The target was recombination endonuclease VII from Studiervirinae, a group of bacteriophages; the sequence may represent only one domain.

Target sequence: MRTCSRCGSTKESTEFRKINGWCISCVREDNRLRYHRNKGTDAGEAHRLSARKSWLKKAYGLTLEEYDTMFDSQKGRCAICSDIIFKHGSIESKNNVAHVDHCHDSGIVRGLLCGTCNSALGKFGDKVAVLRAAIAYLEKYNV

The site was a largely helical surface with an adjoining loop and strand, rich in basic and aromatic side chains. The starting design was a 79-residue minibinder.

Starting binder sequence: MSFLEEVVEALAAELEELKRDNGGDRPISPDELFAIAMFLYDNFGIEARLSDNGISISSDDLDEDEAERLERLLRSFLN

The two are predicted to dock like this:
């Protein structure tokens, strides 16, 4: 039995890391508080920027500048539906993150889409004829 | 609950939001996976990195078995 110097609880020795006087629960809570304090900070933003650069290059062969130019030219909106999209790594990115759309045959990046439009194009096989048929179908029923 | 359980619960909630926003049941994209990786970093200090061999996890608060379980979970979203 050991007493945690952080919370004062007496616990089994298995609930402690071997190198300090805090129980595992208190160590984990302190880590959570530290990481939440870093959210939206300069250090957190620097990490996010570095990760974006690496991920864009690995996944799409894009530089940050190319990505940001595309995003700005679209005014931060989906190229199809004009819904507001967010860059990955931004504080808002969990909602409607921008998706990099590219031509499967050529590998050319076409633009940034919301998740819904990106998925919809893929489900229609990027085929204009099928998309036009879907429009005609909906118009038949005054949609 | 354990730290890994807390992480998985938060991740499940994040994934449900992505599915709701996308209007359906589709595989998550590399862009969405990156957003999830940043969610893990911002909230839990967990680094997820894309490599040629998949996804690797780094965290001071996960042992090897826990990290491998999270790696397998994240890799399942790529397919």
């Amino acid at each position: 039995m050991r007493t945690c110097s952080r919370c004062g609880s007496t616990k089994e020795s298995t609930e402690f890391r071997k190198i300090n006087g805090w129980c595992i629960s208190c160590v984990r809570e302190d880590n959570r508080l530290r990481y939440h304090r870093n959210k939206g900070t300069d250090a957190g933003e620097a990490h996010r920027l570095s990760a974006r650069k690496s991920w864009l290059k690995k996944a799409y062969g894009l530089t940050l500048e190319e990505y940001d130019t595309m995003f700005d030219s679209q005014k931060g909106r989906c190229a199809i539906c004009s819904d507001i999209i967010f860059k990955h790594g931004s504080i808002e990115s969990k909602n409607n993150v921008a998706h990099v759309d590219h031509c499967h045959d050529s590998g050319i990046v076409r633009g940034l889409l919301c998740g819904t439009c990106n998925s919809a194009l893929g489900k229609f096989g990027d085929k204009v004829a099928v998309l036009r048929a879907a429009i005609a179908y909906l118009e038949k029923y005054n949609v | 609950m354990s730290f890994l359980e807390e992480v998985v619960e938060a991740l499940a909630a994040e994934l449900e939001e992505l599915k709701r926003d996308n209007g359906g049941d589709r595989p998550i994209s590399p862009d969405e996976l990156f957003a999830i990786a940043m969610f893990l970093y911002d909230n839990f200090g967990i680094e997820a990195r894309l490599s040629d061999n998949g996804i690797s996890i780094s965290s001071d608060d996960l042992d090897e078995d826990e990290a491998e379980r999270l790696e397998r979970l994240l890799r399942s979203f790529l397919n």

None of the binders was made or tested, and all structures and binding effects are predictions. Each trial edited the template, meaning the best binder up to that point.

## Trial 1: Met38 and Gly45

Binder Met38 was changed to Tyr and Gly45 to Phe. Met38 had rested against target His47, Arg48 and Ala51, while Gly45 grazed target Tyr35. With these edits, predicted binding declined, and the template was retained. The variant had no reliable pose. Either new ring may have crowded the interface.

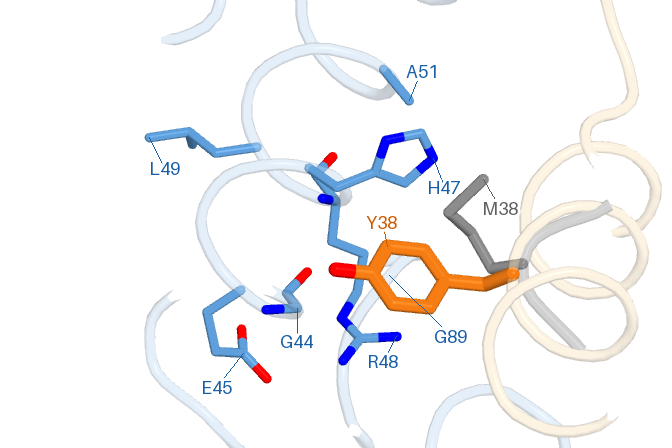
Met38 to Tyr near target His47, Arg48 and Ala51, with the variant laid onto the earlier pose (old side chain gray, new orange, target residues blue). The close-ups each come from a single predicted structure, whose polar contacts are dashed; some don't hold up in repeat predictions, and the text doesn't count them.

## Trial 2: Asn22 and Asn43

Binder Asn22, which had no persistent target contact, became Phe, and Asn43, which lay against target His36, became Glu. The net result was improved predicted binding, and both edits were carried forward. Glu43 formed a salt bridge with target Lys39, while Phe22 found no lasting partner. A carboxylate plausibly suited this basic surface, although neither edit was tried alone.

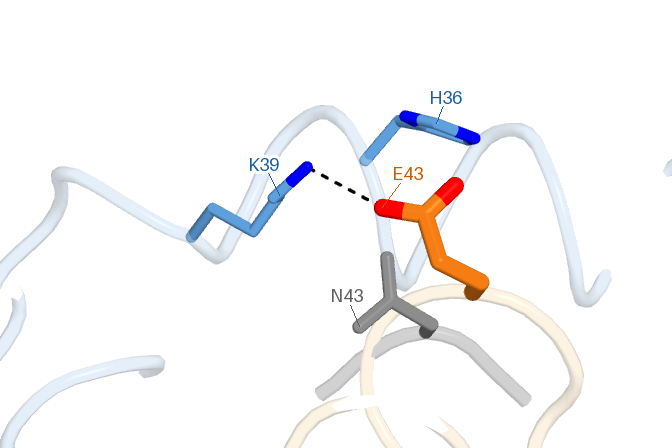
Asn43 to Glu, with target His36 and Lys39.

## Trial 3: Asp63

Binder Asp63, a loop residue that brushed target Arg17, was changed to Glu. The modelled interface was about as stable as before, and the edit was not kept. Glu63 brushed target Arg28 instead, and binder Ala37 and Ala48 gained contacts with target Trp55. Preserving the charge at such a marginal position probably changed little.

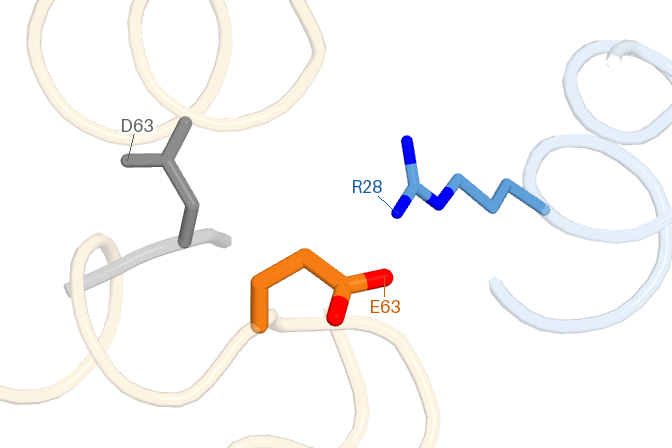
Asp63 to Glu, with target Arg28.

## Trial 4: Glu6 and Gly45

Binder Glu6 was changed to Trp and Gly45 to Val. Glu6 had formed a salt bridge with target Arg32, and Gly45 had only skimmed target Tyr35. This variant's predicted binding was weaker than that of the template, which was retained. No dependable pose emerged. Removing the charge pair could account for this, as could placing a branched residue in a loop that may need glycine's flexibility.

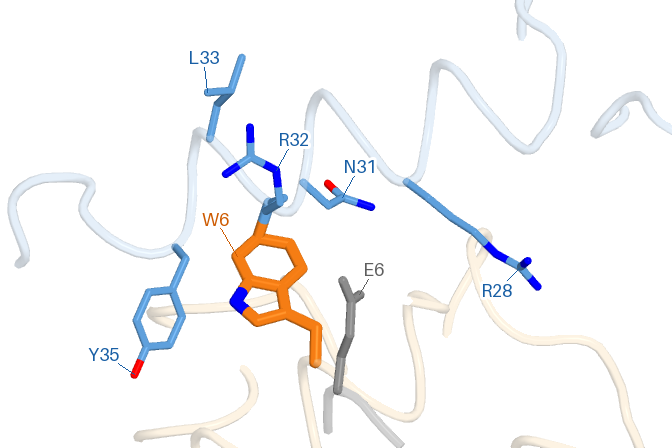
Glu6 to Trp, with target Arg28, Arg32 and Tyr35.

## Trial 5: Ala35 and Glu47

Binder Ala35, in the second helix, became Gln, and Glu47, in the first strand, became Asp. Neither had consistently touched the target. The pair was judged a major gain for predicted binding and entered the template.

Gln35 hydrogen-bonded to the backbone of target Gly89 and lay against target Val97, while Asp47 met target His47. The binder also gained contacts with target Trp55 and Ala51, though its Leu18 left target Lys94. Glutamine plausibly reached loop backbone that alanine could not, but the contributions of the two edits were not separated.

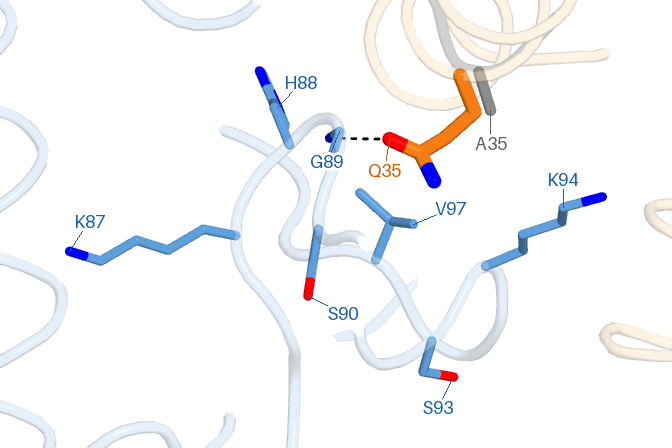
Ala35 to Gln, with target Gly89, Lys94 and Val97.

## Trial 6: Phe34 and Arg49

Binder Phe34 was changed to Trp and Arg49 to Tyr. Phe34 had nestled among target Ala51, Arg52, Trp55, His88 and Gly89, and Arg49 had lain against target Ala51 and Ser54. When these edits were introduced, predicted binding fell sharply, and both were discarded. The variant could not be placed with confidence. Tryptophan may have overfilled the pocket, though losing Arg49 could also have mattered.

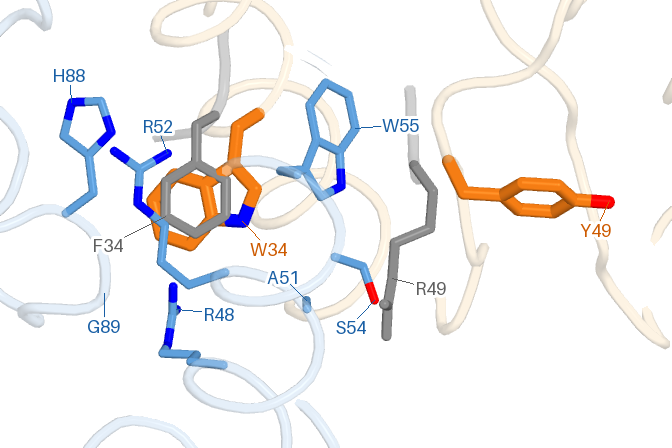
Phe34 to Trp and Arg49 to Tyr, with target Ala51, Ser54, Trp55 and His88.

## Trial 7: Phe34

Binder Phe34, seated between target Trp55, His88 and their neighbors, was changed to Asn alone. The upshot was much poorer predicted binding, so Phe34 stayed. Asn34 touched and hydrogen-bonded to target Trp55 but reached none of the other pocket residues. Binder Arg49 and Asp61 also lost some packing. The hydrogen bond apparently could not compensate for the burial of a well-fitted aromatic ring.

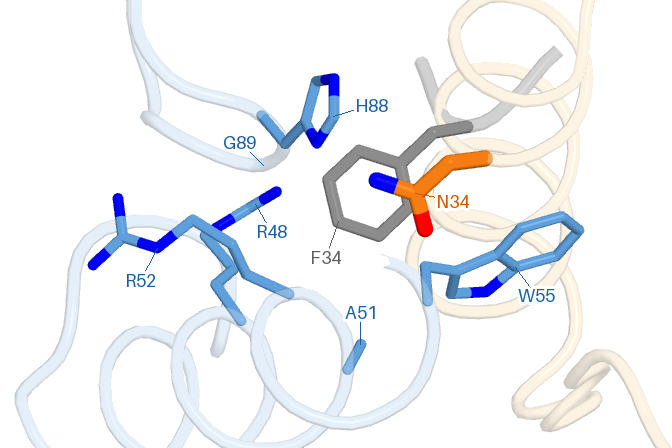
Phe34 to Asn, with target Ala51, Arg52, Trp55 and His88.

## Trial 8: Glu32 and Tyr41

Binder Glu32, which rested on target His99, became Tyr, and Tyr41, which rested on target His47, became Asn. The resulting interface was predicted to be far less stable, and the template stood. Tyr32 had no sustained contact, and Asn41 scarcely reached target His47. The pose shifted, with binder Glu6 trading target Arg32 for Arg28. Weakening both histidine contacts may have let the second helix slide.

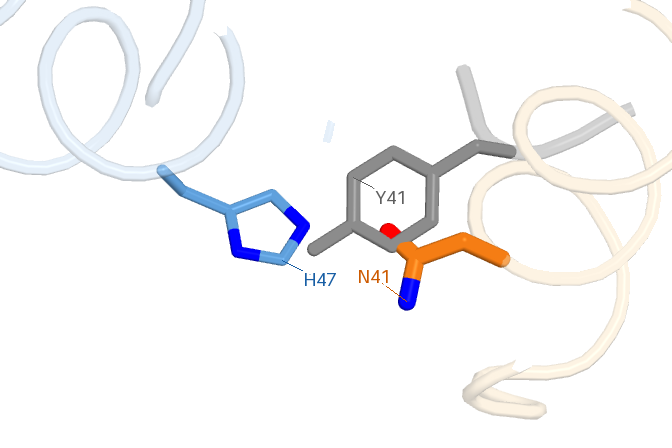
Tyr41 to Asn, with target His47.

## Trial 9: Val8

Binder Val8, a first-helix residue with no regular target contact, was changed to Lys. The variant's computed binding was stronger than the template's, and Lys8 was adopted. It too stayed clear of the target. Binder Glu17 gained packing against target Lys94, while contacts with target Trp55 and the Val100 backbone were lost. These changes did not explain the gain, which may have been indirect.

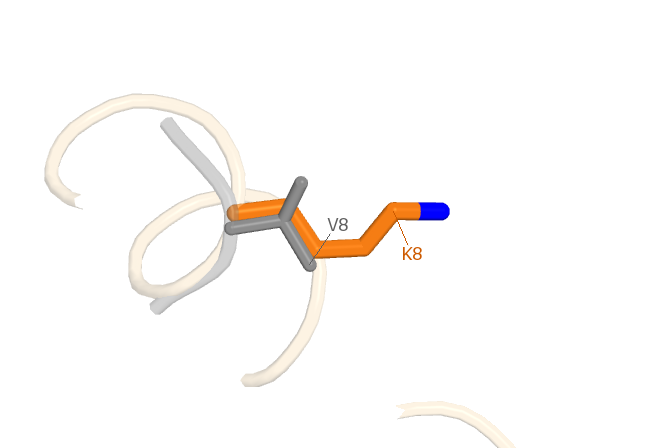
Val8 to Lys, with no target residue near enough to be drawn.

## Trial 10: Met1 and Glu17

Binder Met1 was changed to Pro and Glu17 to Arg. Met1 had no stable contact, whereas Glu17 lay against target Lys94 in a salt bridge. The pair counted as a loss for predicted binding and was dropped. Pro1 remained uninvolved, and Arg17 hydrogen-bonded to the backbone of target Lys94. Binder Glu14 also lost its salt bridge to that lysine, so the charge reversal was the likelier cause, despite some new contacts elsewhere.

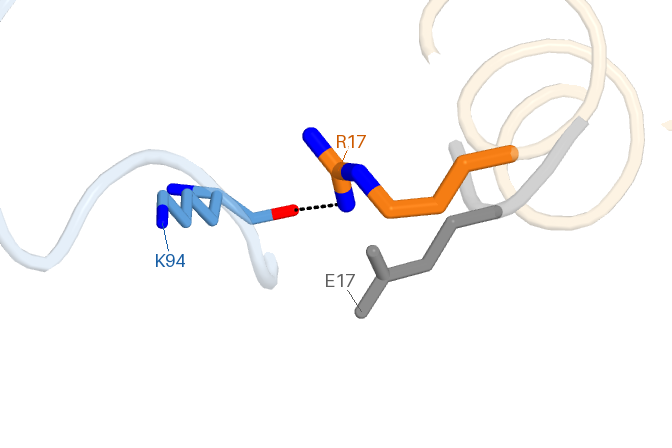
Glu17 to Arg, with target Lys94.

## Trial 11: Phe3 and Ala37

Binder Phe3, which leaned on target Arg28, became Tyr, and Ala37, which just reached target Trp55, became Ser. With these edits, predicted binding improved, and both joined the template. Each new residue kept its predecessor's contact, and binder Asp61 gained a hydrogen bond to target Tyr35. The added hydroxyl groups may have subtly adjusted the fit, but the contacts singled out neither edit.

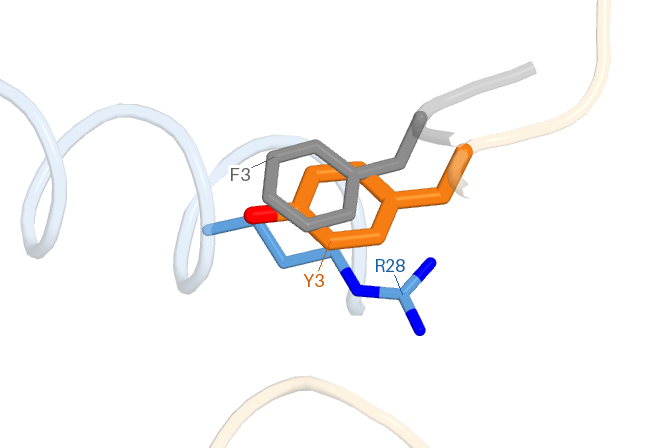
Phe3 to Tyr, with target Arg28.

## Trial 12: Glu14 and Asp21

Binder Glu14 was changed to Ile and Asp21 to Arg. Glu14 had been salt-bridged to target Lys94, and Asp21 had touched target Asn95. The overall result was much poorer predicted binding, and neither edit was kept. Ile14 met target Ile91, while Arg21 merely grazed target Glu92 and Lys94. Binder Asp31 also lost hold of target His88. Making this helix face more positive probably suited the lysine-bearing loop poorly.

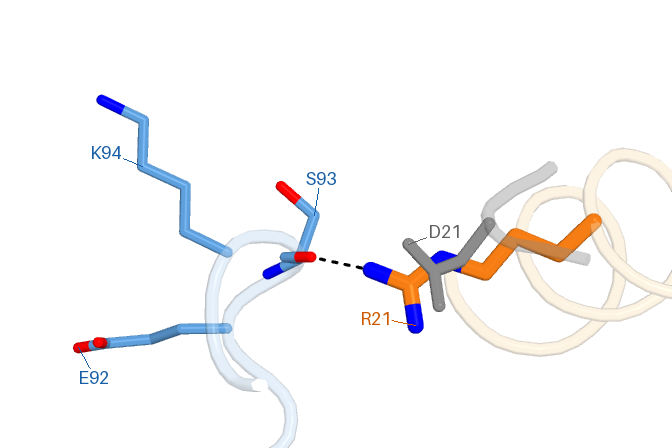
Asp21 to Arg near target Glu92, Ser93 and Lys94, with the old binder laid onto the new pose.

## Trial 13: Tyr3 and Tyr41

Binder Tyr3, lying on target Arg28, became Lys, and Tyr41, lying on target His47, became His. The modelled interface was far less stable afterward, and the template was unchanged. Both new residues still touched the same partners, but Lys3 brought a positive charge close to target Arg28. Binder Glu6 and Phe44 lost their contacts with target Arg32. Repulsion and the smaller ring at position 41 may both have contributed.

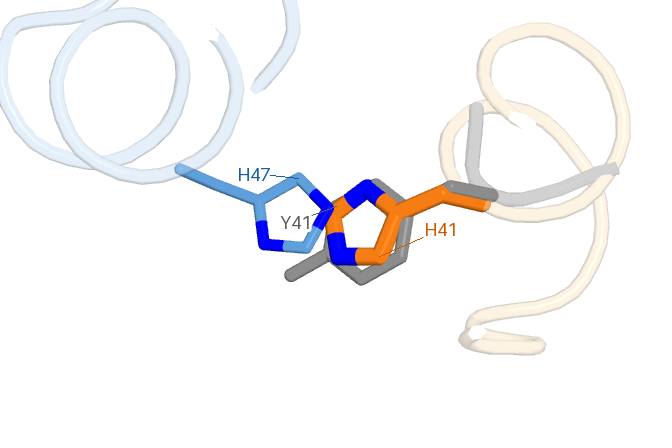
Tyr41 to His, with target His47.

## Trial 14: Tyr41

Binder Tyr41, the partner of target His47, was changed to Leu alone. This variant's predicted binding was much weaker than the template's, and tyrosine was retained. Leu41 touched target His47 and Arg48, but neighboring contacts rearranged: binder Phe34 left target Ala51, and Gln35 and Arg49 each lost a hydrogen bond to the target backbone. Together with the Asn and His variants, this suggested a need for tyrosine's large aromatic side chain.

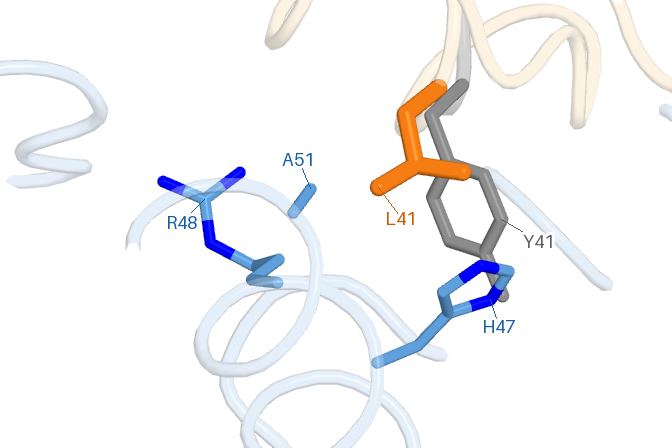
Tyr41 to Leu, with target His47, Arg48 and Ala51.

## Trial 15: Asp42 and Asp61

Binder Asp42 and Asp61 were both changed to Trp. Asp42 had touched target Lys39 and formed a salt bridge with target Arg48. Asp61 had formed one with target Arg17 and hydrogen-bonded to target Arg28, Asn31 and Tyr35. The pair was judged a major loss for predicted binding and was set aside.

Trp42 lay against target Asn38, Lys39 and Gly44. Trp61 met target Val27 and hydrogen-bonded to target Arg17 and Asn31. Both salt bridges disappeared, as did those of binder Glu6 and Glu66. The new packing apparently could not replace charge pairing.

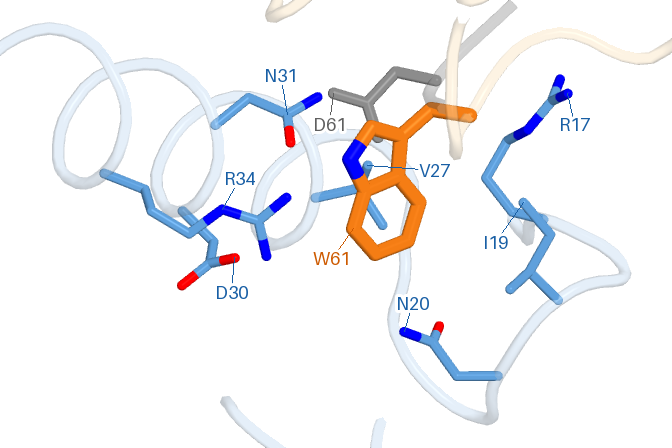
Asp61 to Trp, with target Arg17, Val27 and Asn31.

## Trial 16: Glu6 and Glu14

Binder Glu6 was changed to Asp and Glu14 to Ala. They had formed salt bridges with target Arg32 and Lys94, respectively. When both were shortened, predicted binding declined steeply, and the glutamates were kept. Neither replacement maintained a target contact, and binder Gln35 lost its hydrogen bond to the backbone of target Lys94. Asp6 retained its charge but seemingly lacked the reach, although its effect was not isolated.

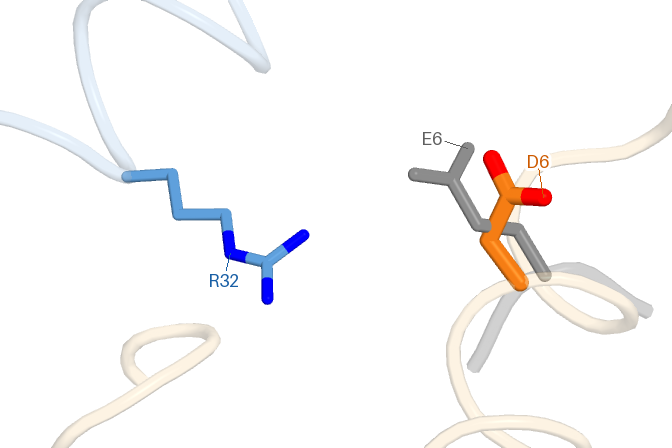
Glu6 to Asp, with target Arg32.

## Trial 17: Pro30 and Asp31

Binder Pro30 became Lys and Asp31 became Leu. Pro30 had lightly touched target Trp55 and Tyr60, while Asp31 had hydrogen-bonded to target Tyr60 and His88 and rested on target His99. The net effect was much poorer predicted binding, and both edits were rejected.

Lys30 met target Ala59, and Leu31 sat among target His88, Val97 and His99 without those hydrogen bonds. Binder Ser29 and Glu32 also lost their contacts with target His99. This polar pocket probably favored a carboxylate, though removing proline from the start of the helix may also have mattered.

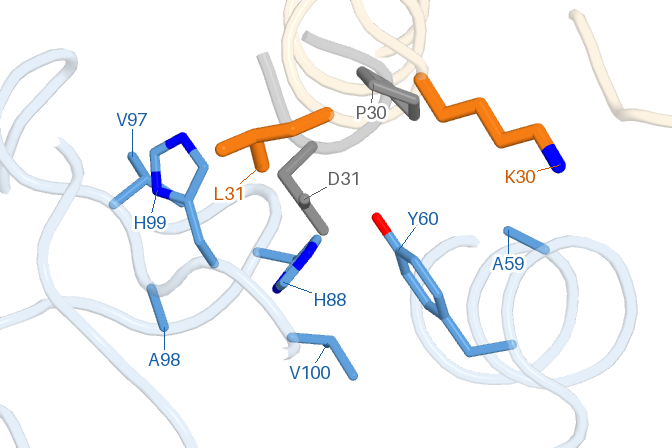
Pro30 to Lys and Asp31 to Leu, with target Ala59, Tyr60, His88 and His99.

## Final design and preferences of the target

The best design came from trial 11. It carried Phe3 to Tyr, Val8 to Lys, Asn22 to Phe, Ala35 to Gln, Ala37 to Ser, Asn43 to Glu and Glu47 to Asp. Its interface was modelled with confidence, and its predicted binding was far better than that of the starting design.

Final binder sequence: MSYLEEVKEALAAELEELKRDFGGDRPISPDELFQISMFLYDEFGIDARLSDNGISISSDDLDEDEAERLERLLRSFLN

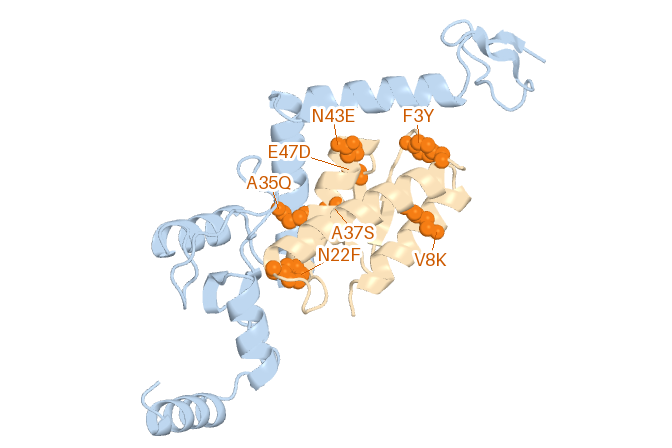
The final complex, with the target pale blue, the binder pale orange and side chains that differ from the start as orange spheres.

The predictions favored an interface centered on the binder's second helix, with Phe34 in the pocket beside target Trp55 and Tyr41 against target His47. These two had the firmest support, since single edits at either were very costly. Binder Leu33, Met38 and Leu50 supplied further nonpolar packing. Polar positions appeared to need a carboxylate at Asp31, for target Tyr60 and His88, and a long hydrogen-bonding side chain at Gln35, for the backbone of target Gly89 and Lys94.

Around this core, the predictions favored acidic residues that could reach the target's positive charges. Binder Glu6 and Glu43 paired with Arg32 (Glu43 had first paired with Lys39), Glu14 and Glu17 with Lys94, Asp42 with Arg48, Asp52 with Lys58, Asp61 with Arg17, and Glu66 with Arg28.

The changes to avoid, mostly inferred from paired edits, were removing or shortening salt-bridging acids, placing positive charge near target Arg28 or Lys94, enlarging binder Phe34 or Met38, and replacing binder Gly45 with a bulky residue.